The starting design was a 113-residue nanobody (VHH) modelled against a mostly helical surface of a DUF4214 domain-containing protein from Massilia. All structures and outcomes here were model predictions, not experimental results.

Target sequence: MERIAFADQAVALDIDGVAAQAYRIYRAAFDRTPDLAGLGYWIDRLDHDASLRDIAAGFAGSKEFADLYGSAPGNADIVLRLYHNILHREPDAGGYAYWVGILDNKQATLPYVLAFFSDSPENQDGVAALIGNGIVYTPYGG

Starting design: QVQLVESGGGLVQPGRSLRLSCAASGYTISRYSLAWYRQAPGKQRELVASIFPDGGTVYADSVKGRFTISRDNGKNTVYLQMNSLKPEDTAVYYCNVPLLDYWGQGTQVTVSS

The predicted pose of the binder on its target:
């Protein structure tokens, strides 16, 4: 992992590493640019003991997520919003039915699906220009 | 252009096994979820199994314990091992990338005495 530390912030240089994963899922879940302190917290979690699925559960259970998606959204609406907010396109009919079915039949959880969409090649490609010069974050204090 | 080519189908007796392959070309599919669907005559196409990039798997209830999905990213290929085959498994089996809605042309599996 390539990290450059400064007095008040750090820069992660590896766009294939855990810092990039944190950036992508944070932006995917909240449909906004991550704040430096929040990003630093989640990078620290991934650096130590959390998986992408673990932090996805944190995002999906947050108040901000509930404010954006509703407190009890239907799975069809969730999937549509994942395509719109993360991939910035309409789903194909087959893809839509697949993901709705996965959630409806409890074959995967919402955090798992969120993690998948955030780590998808389409989202990685769509975010590449935003993080190509490094990912700035505030390191989570010790 | 991405192509998905299924192979390994055939005519087998009940209780026997087959292994289906889905070879992808034109693109690396290691970061995508891949799925096997099947469609019997006069029935709707149904999900059989899928596999995620992290190795997580999903199975239809009708095939749990009998079928196993796997992938070989080095060969850009997804497999469906079908054990203890039953006449009800007779169908055309299709490989699919759900996120991209890419489909193969299918391979026929016939389970009959």
């Amino acid at each position: 992992m390539e990290r450059i530390a400064f007095a008040d912030q750090a820069v992660a240089l590896d766009i294939d590493g855990v810092a990039a994963q944190a950036y992508r899922i944070y932006r995917a879940a909240f449909d906004r640019t991550p704040d430096l302190a929040g990003l630093g917290y989640w990078i620290d979690r991934l650096d130590h003991d959390a998986s992408l699925r673990d932090i996805a559960a944190g995002f999906a259970g947050s108040k901000e997520f509930a404010d954006l998606y509703g407190s009890a959204p239907g799975n069809a609406d969730i999937v549509l919003r994942l395509y719109h907010n993360i991939l910035h396109r309409e789903p194909d009919a087959g893809g839509y039915a697949y993901w709705v079915g996965i959630l409806d039949n409890k074959q995967a959880t919402l955090p798992y699906v969120l993690a998948f969409f955030s780590d998808s090649p389409e989202n990685q490609d769509g975010v590449a220009a935003l993080i190509g010069n490094g990912i700035v974050y505030t390191p989570y204090g010790g | 252009q991405v192509q998905l080519v299924e192979s390994g189908g055939g005519l087998v007796q009940p209780g026997r096994s087959l292994r289906l392959s889905c070879a992808a070309s034109g693109y690396t599919i290691s970061r995508y979820s891949l799925a096997w669907y099947r469609q019997a005559p006069g029935k709707q196409r149904e999900l059989v199994a899928s596999i995620f990039p992290d190795g997580g798997t999903v199975y239809a209830d009708s095939v749990k314990g009998r079928f196993t999905i796997s992938r070989d990213n080095g060969k850009n290929t997804v497999y469906l091992q079908m054990n203890s085959l039953k006449p009800e498994d007779t169908a055309v089996y299709y490989c699919n990338v759900p996120l991209l809605d890419y489909w193969g042309q299918g391979t026929q599996v016939t389970v009959s005495s």

Numbering is sequential along each chain, not by an antibody scheme. The binder's S33, L47, S50 and P98 gathered around target Y98, with both serines hydrogen-bonding to it. In CDR1, R31 and Y32 rested against target P121. In CDR2, F52 lay against target W99 and Y112, and D54 formed a salt bridge with target R53. In CDR3, L99 reached a hydrophobic patch including target F116, while D101 sat near the like-charged target D92.

## Trial 1: positions 33 and 56

For S to L at position 33 with G to F at position 56, the model expected binding to rise. L33 gave up serine's hydrogen bond but lay against target Y98 and W99 as well as F116. F56 leaned on target Y112, which glycine had only grazed, and the binder's Y59 gained a backbone hydrogen bond to target Q107. Covering more aromatic surface probably helped, though neither substitution was tested alone. Both entered the parent sequence.

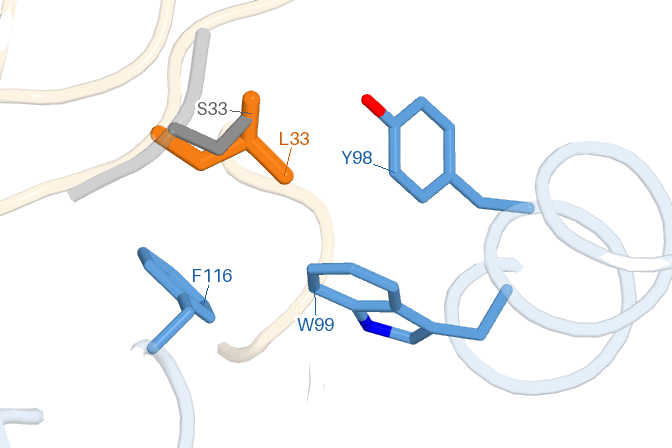
S to L at position 33, with the old side chain gray, the new one orange, and target Y98, W99 and F116 blue. Only one of the repeated predictions is pictured each time, with dashes for its possible hydrogen bonds; the discussion ignores those that don't recur across predictions.

## Trial 2: position 99

L to E at position 99 improved predicted affinity. Leucine had touched target Y83, W99, F116 and F117 and made a backbone hydrogen bond to target R89; glutamate kept only the F116 contact. These losses did not explain the gain. E99 was carried forward.

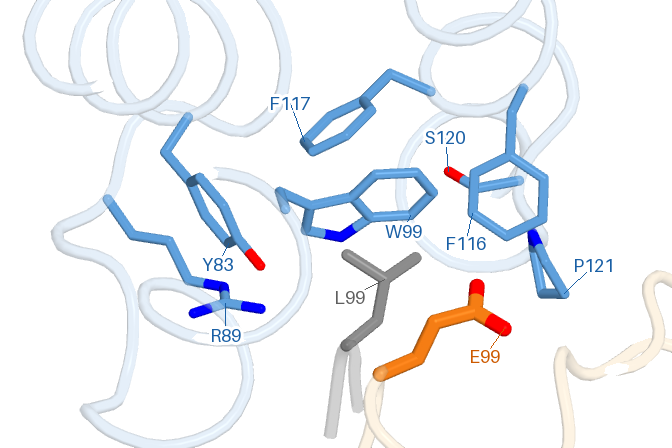
L to E at position 99, with target Y83, R89, W99, F116 and F117.

## Trial 3: positions 50 and 101

The substitutions were S to M at position 50 and D to N at position 101, and the result was modelled as a far looser binder than the parent sequence. It could not be placed reliably on the target. Losing serine's hydrogen bond to target Y98 may have outweighed any relief of repulsion near target D92. Neither was kept.

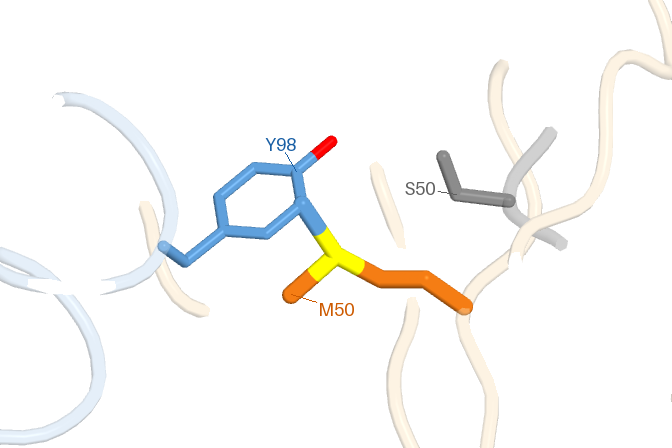
S to M at position 50, beside target Y98.

## Trial 4: position 58

The variant with V to I at position 58 was expected to bind about as well as the parent sequence. Both side chains touched target I102 and Q107, so the extra carbon found no new partner. Valine stayed.

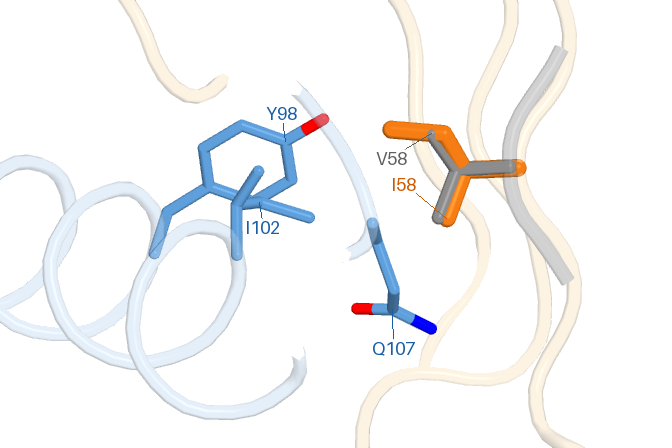
V to I at position 58, with target Y98, I102 and Q107.

## Trial 5: positions 33 and 54

For L to M at position 33 with D to M at position 54, the model expected binding to fall sharply. No dependable pose emerged. Methionine could hardly replace aspartate's hydrogen bond to target Y112, and may have fitted the target's aromatic cluster less snugly than leucine. Both were dropped.

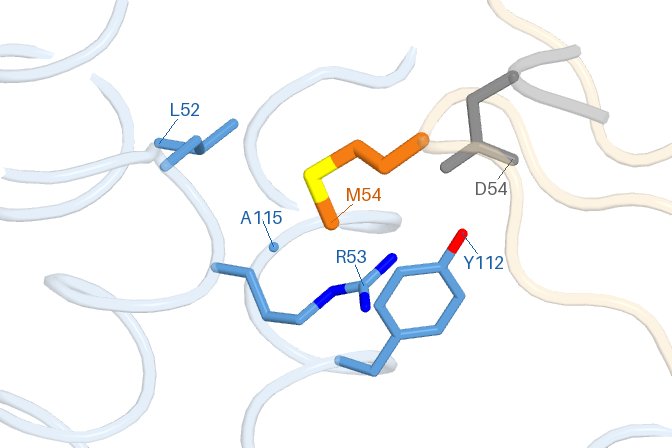
D to M at position 54, near target R53 and Y112.

## Trial 6: positions 52 and 54

F to W at position 52 with D to G at position 54 weakened predicted affinity. Tryptophan kept phenylalanine's contacts, reached target A108 and hydrogen-bonded to target Y98. However, glycine lost the hydrogen bond to target Y112, and the binder's Y32 left target P121. Replacing D54 had again accompanied a decline, suggesting that it mattered without isolating it. The parent sequence stood.

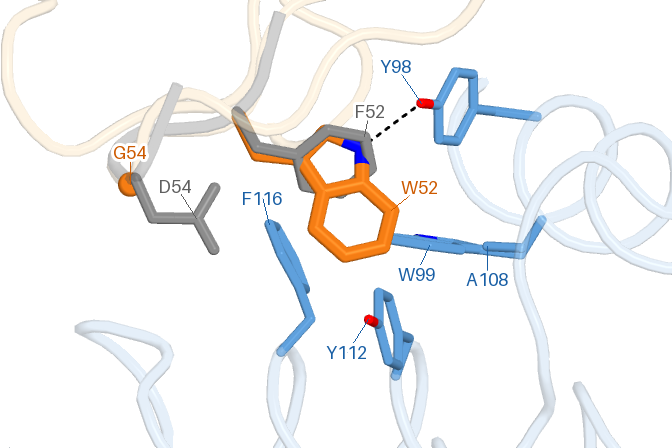
F to W at position 52 and D to G at position 54, with target Y98, W99, A108, Y112 and F116.

## Trial 7: positions 50 and 56

This trial combined S to L at position 50 with F to I at position 56, giving a much looser predicted binder. Its placement was too uncertain to read contacts from. Leucine lacked the hydroxyl that had bonded to target Y98, and isoleucine the ring that had covered target A108 and Y112. Either loss could have been responsible, and neither substitution was retained.

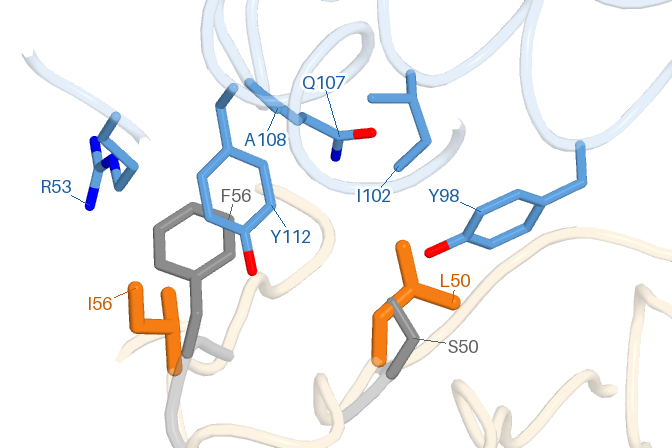
S to L at position 50 and F to I at position 56, overlaid on the earlier design's pose, with target Y98, A108 and Y112.

## Trial 8: positions 33 and 50

The variant with L to Y at position 33 and S to V at position 50 was expected to bind far less tightly than the parent sequence. The model settled on no trustworthy arrangement. Tyrosine may have crowded leucine's space among target Y98, W99 and F116, while valine removed serine's hydrogen-bonding group. Both were discarded.

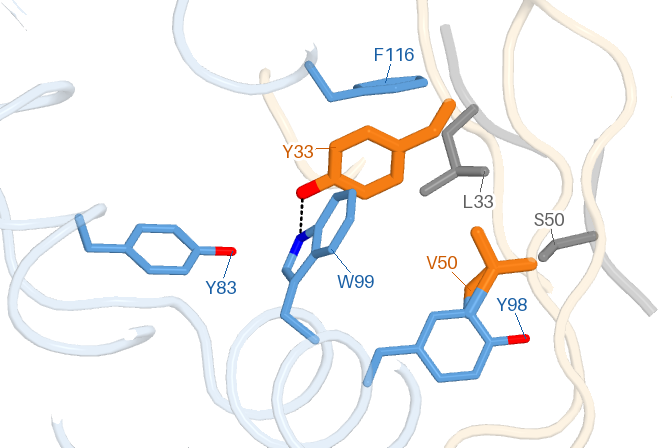
L to Y at position 33 and S to V at position 50, with target Y83, Y98, W99 and F116.

## Trial 9: positions 32 and 50

For Y to Q at position 32 with S to A at position 50, the model expected a steep drop in binding. Again the pose was uncertain. Alanine is too small to suggest crowding, which pointed to the missing hydrogen bond with target Y98, although removing the ring beside target P121 could also have hurt. Neither was kept.

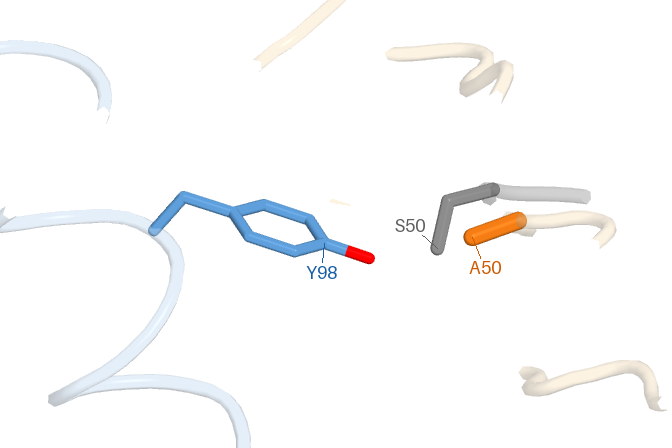
S to A at position 50, beside target Y98.

## Trial 10: positions 56 and 99

F to R at position 56 with E to L at position 99 greatly weakened predicted affinity. Arginine still touched target Y112 and hydrogen-bonded to the backbone of target Q107, but lost target A108 and brought positive charge near target R53. Leucine regained its hydrophobic patch and backbone hydrogen bond, yet had already fared worse than glutamate in trial 2. Repulsion and the reversal plausibly both contributed, and the parent sequence remained.

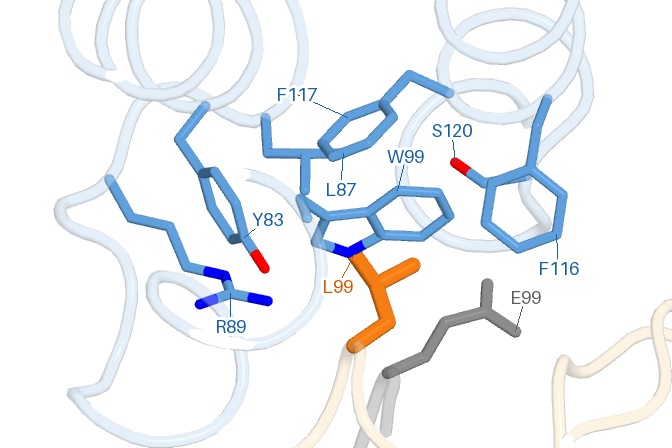
E to L at position 99, with target Y83, L87, R89, F116 and F117.

## Trial 11: position 58

The substitution was V to L at position 58, and the result was modelled as a looser binder. Contacts with target I102 and Q107 persisted, leaving the decline unexplained. Since isoleucine had been tolerated, the position may prefer side chains branched next to the backbone. Valine was retained.

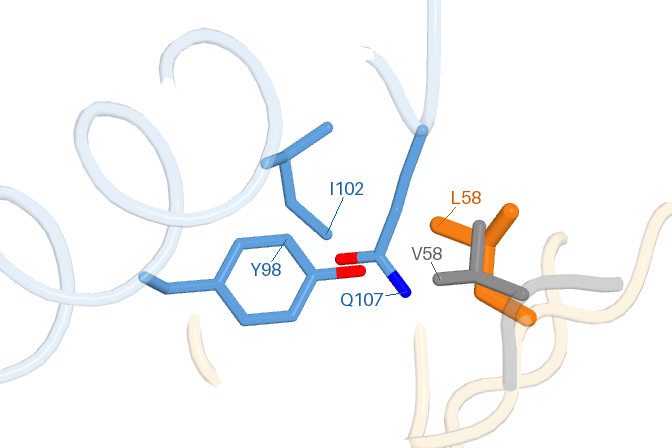
V to L at position 58, with target Y98, I102 and Q107.

## Trial 12: positions 29 and 98

The variant with I to L at position 29 and P to I at position 98 was expected to bind more tightly than the parent sequence. Position 29 had no lasting target contact before or after, and I98 lay against target Y98 as proline had. A better fit or a freer CDR3 backbone might have helped, but so might a shift within CDR1. Both were carried forward.

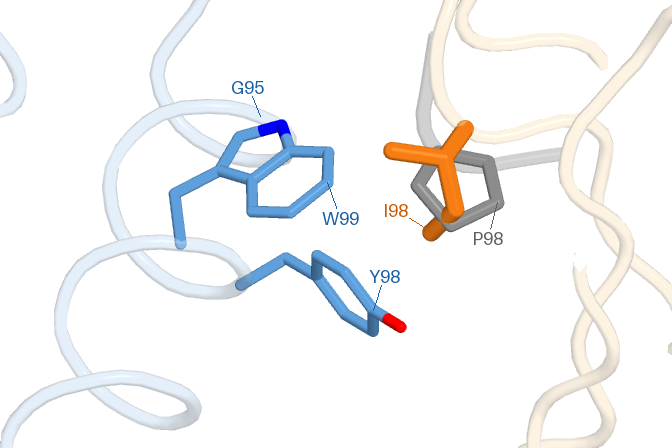
P to I at position 98, with target G95, Y98 and W99.

## Trial 13: position 33

For L to F at position 33, the model expected binding to fall markedly. Phenylalanine kept target W99 and F116 but lost target Y98. Meanwhile, the binder's E99 parted from target F116 as the binder's D54 met it. The rigid ring probably fitted this space poorly, consistent with the earlier tyrosine variant. Leucine stayed.

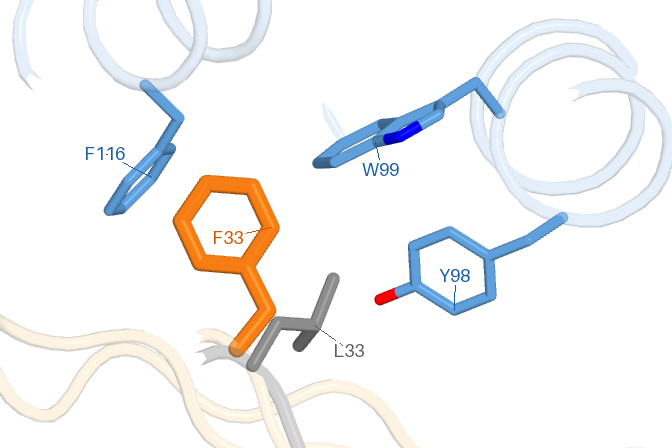
L to F at position 33, among target Y98, W99 and F116.

## Trial 14: positions 34 and 58

L to V at position 34 with V to I at position 58 left predicted affinity about where it was. Neither residue at 34 engaged the target consistently, and I58 kept valine's contacts with target I102 and Q107. The pair was not adopted.

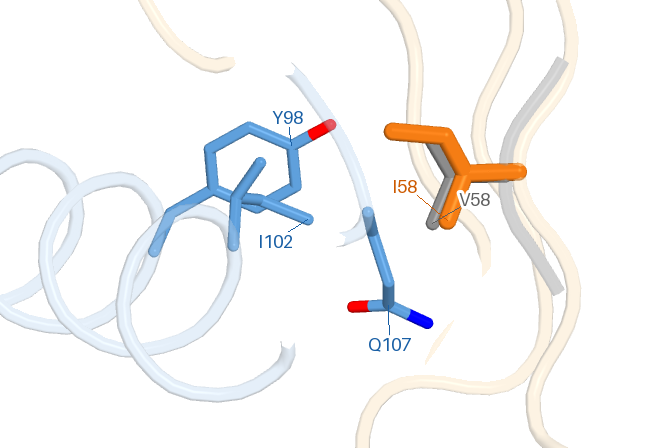
V to I at position 58, near target Y98, I102 and Q107.

## Trial 15: position 58

V to I at position 58 was evaluated alone on the updated parent sequence, giving about as tight a predicted binder. It again met target I102 and Q107, apparently interchangeably with valine, which stayed.

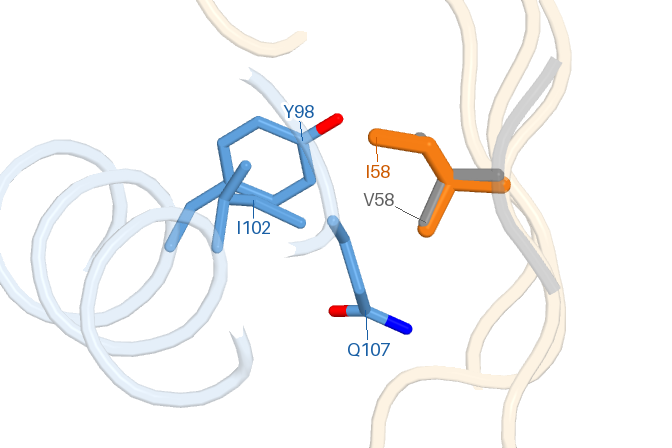
V to I at position 58, beside target Y98, I102 and Q107.

## Trial 16: positions 58 and 59

The variant with V to I at position 58 and Y to F at position 59 was expected to bind roughly as well as the parent sequence. I58 kept the same partners, and F59 preserved the hydrogen bond to target Q107, which used the backbone and needed no tyrosine hydroxyl. Neither was carried forward.

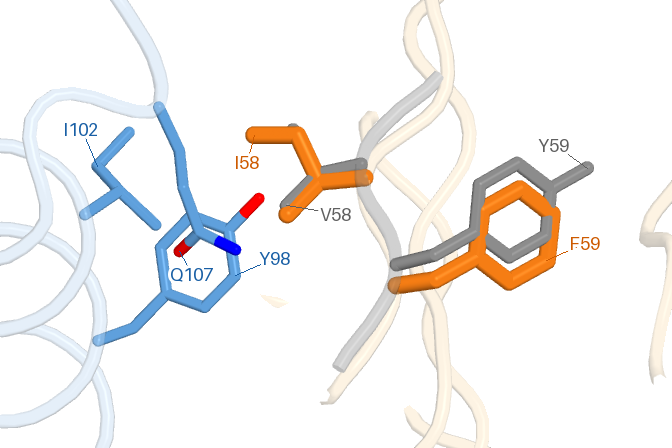
V to I at position 58 and Y to F at position 59, with target Y98, I102 and Q107.

## The final design and the target's preferences

The best design came from trial 12 and was predicted to bind far more tightly than the start. Its new residues were L29, L33, F56, I98 and E99, and its interface was modelled with confidence.

Final design: QVQLVESGGGLVQPGRSLRLSCAASGYTLSRYLLAWYRQAPGKQRELVASIFPDGFTVYADSVKGRFTISRDNGKNTVYLQMNSLKPEDTAVYYCNVIELDYWGQGTQVTVSS

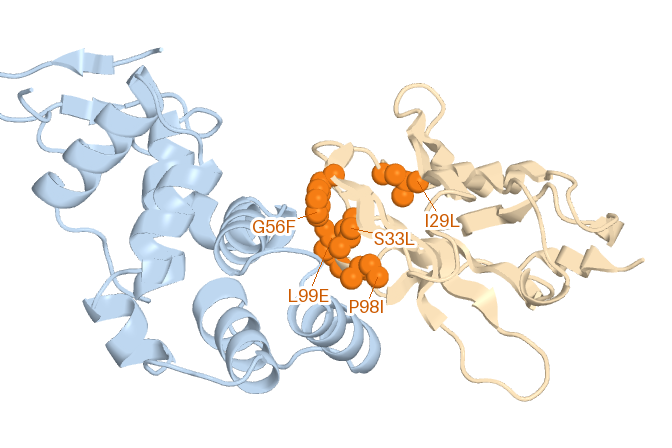
The final complex, with the target pale blue, the binder pale orange and side chains differing from the start as orange spheres.

The predictions favored a binder covering the target's aromatic Y98, W99, Y112 and F116 with closely fitted hydrophobic side chains: leucine at 33, phenylalanine at 52 and 56, and isoleucine at 98. Position 58 accepted valine or isoleucine. Among polar residues, they favored serine at 50 bonding to target Y98 and aspartate at 54 pairing with target R53 and Y112. Glutamate beat leucine at 99 despite touching less of the target.

The predictions argued against an aromatic ring at 33, leucine at 58, positive charge at 56, and replacing the binder's S50 or D54. Only positions 33, 58 and 99 were varied alone, so the other preferences remained inferences from paired substitutions.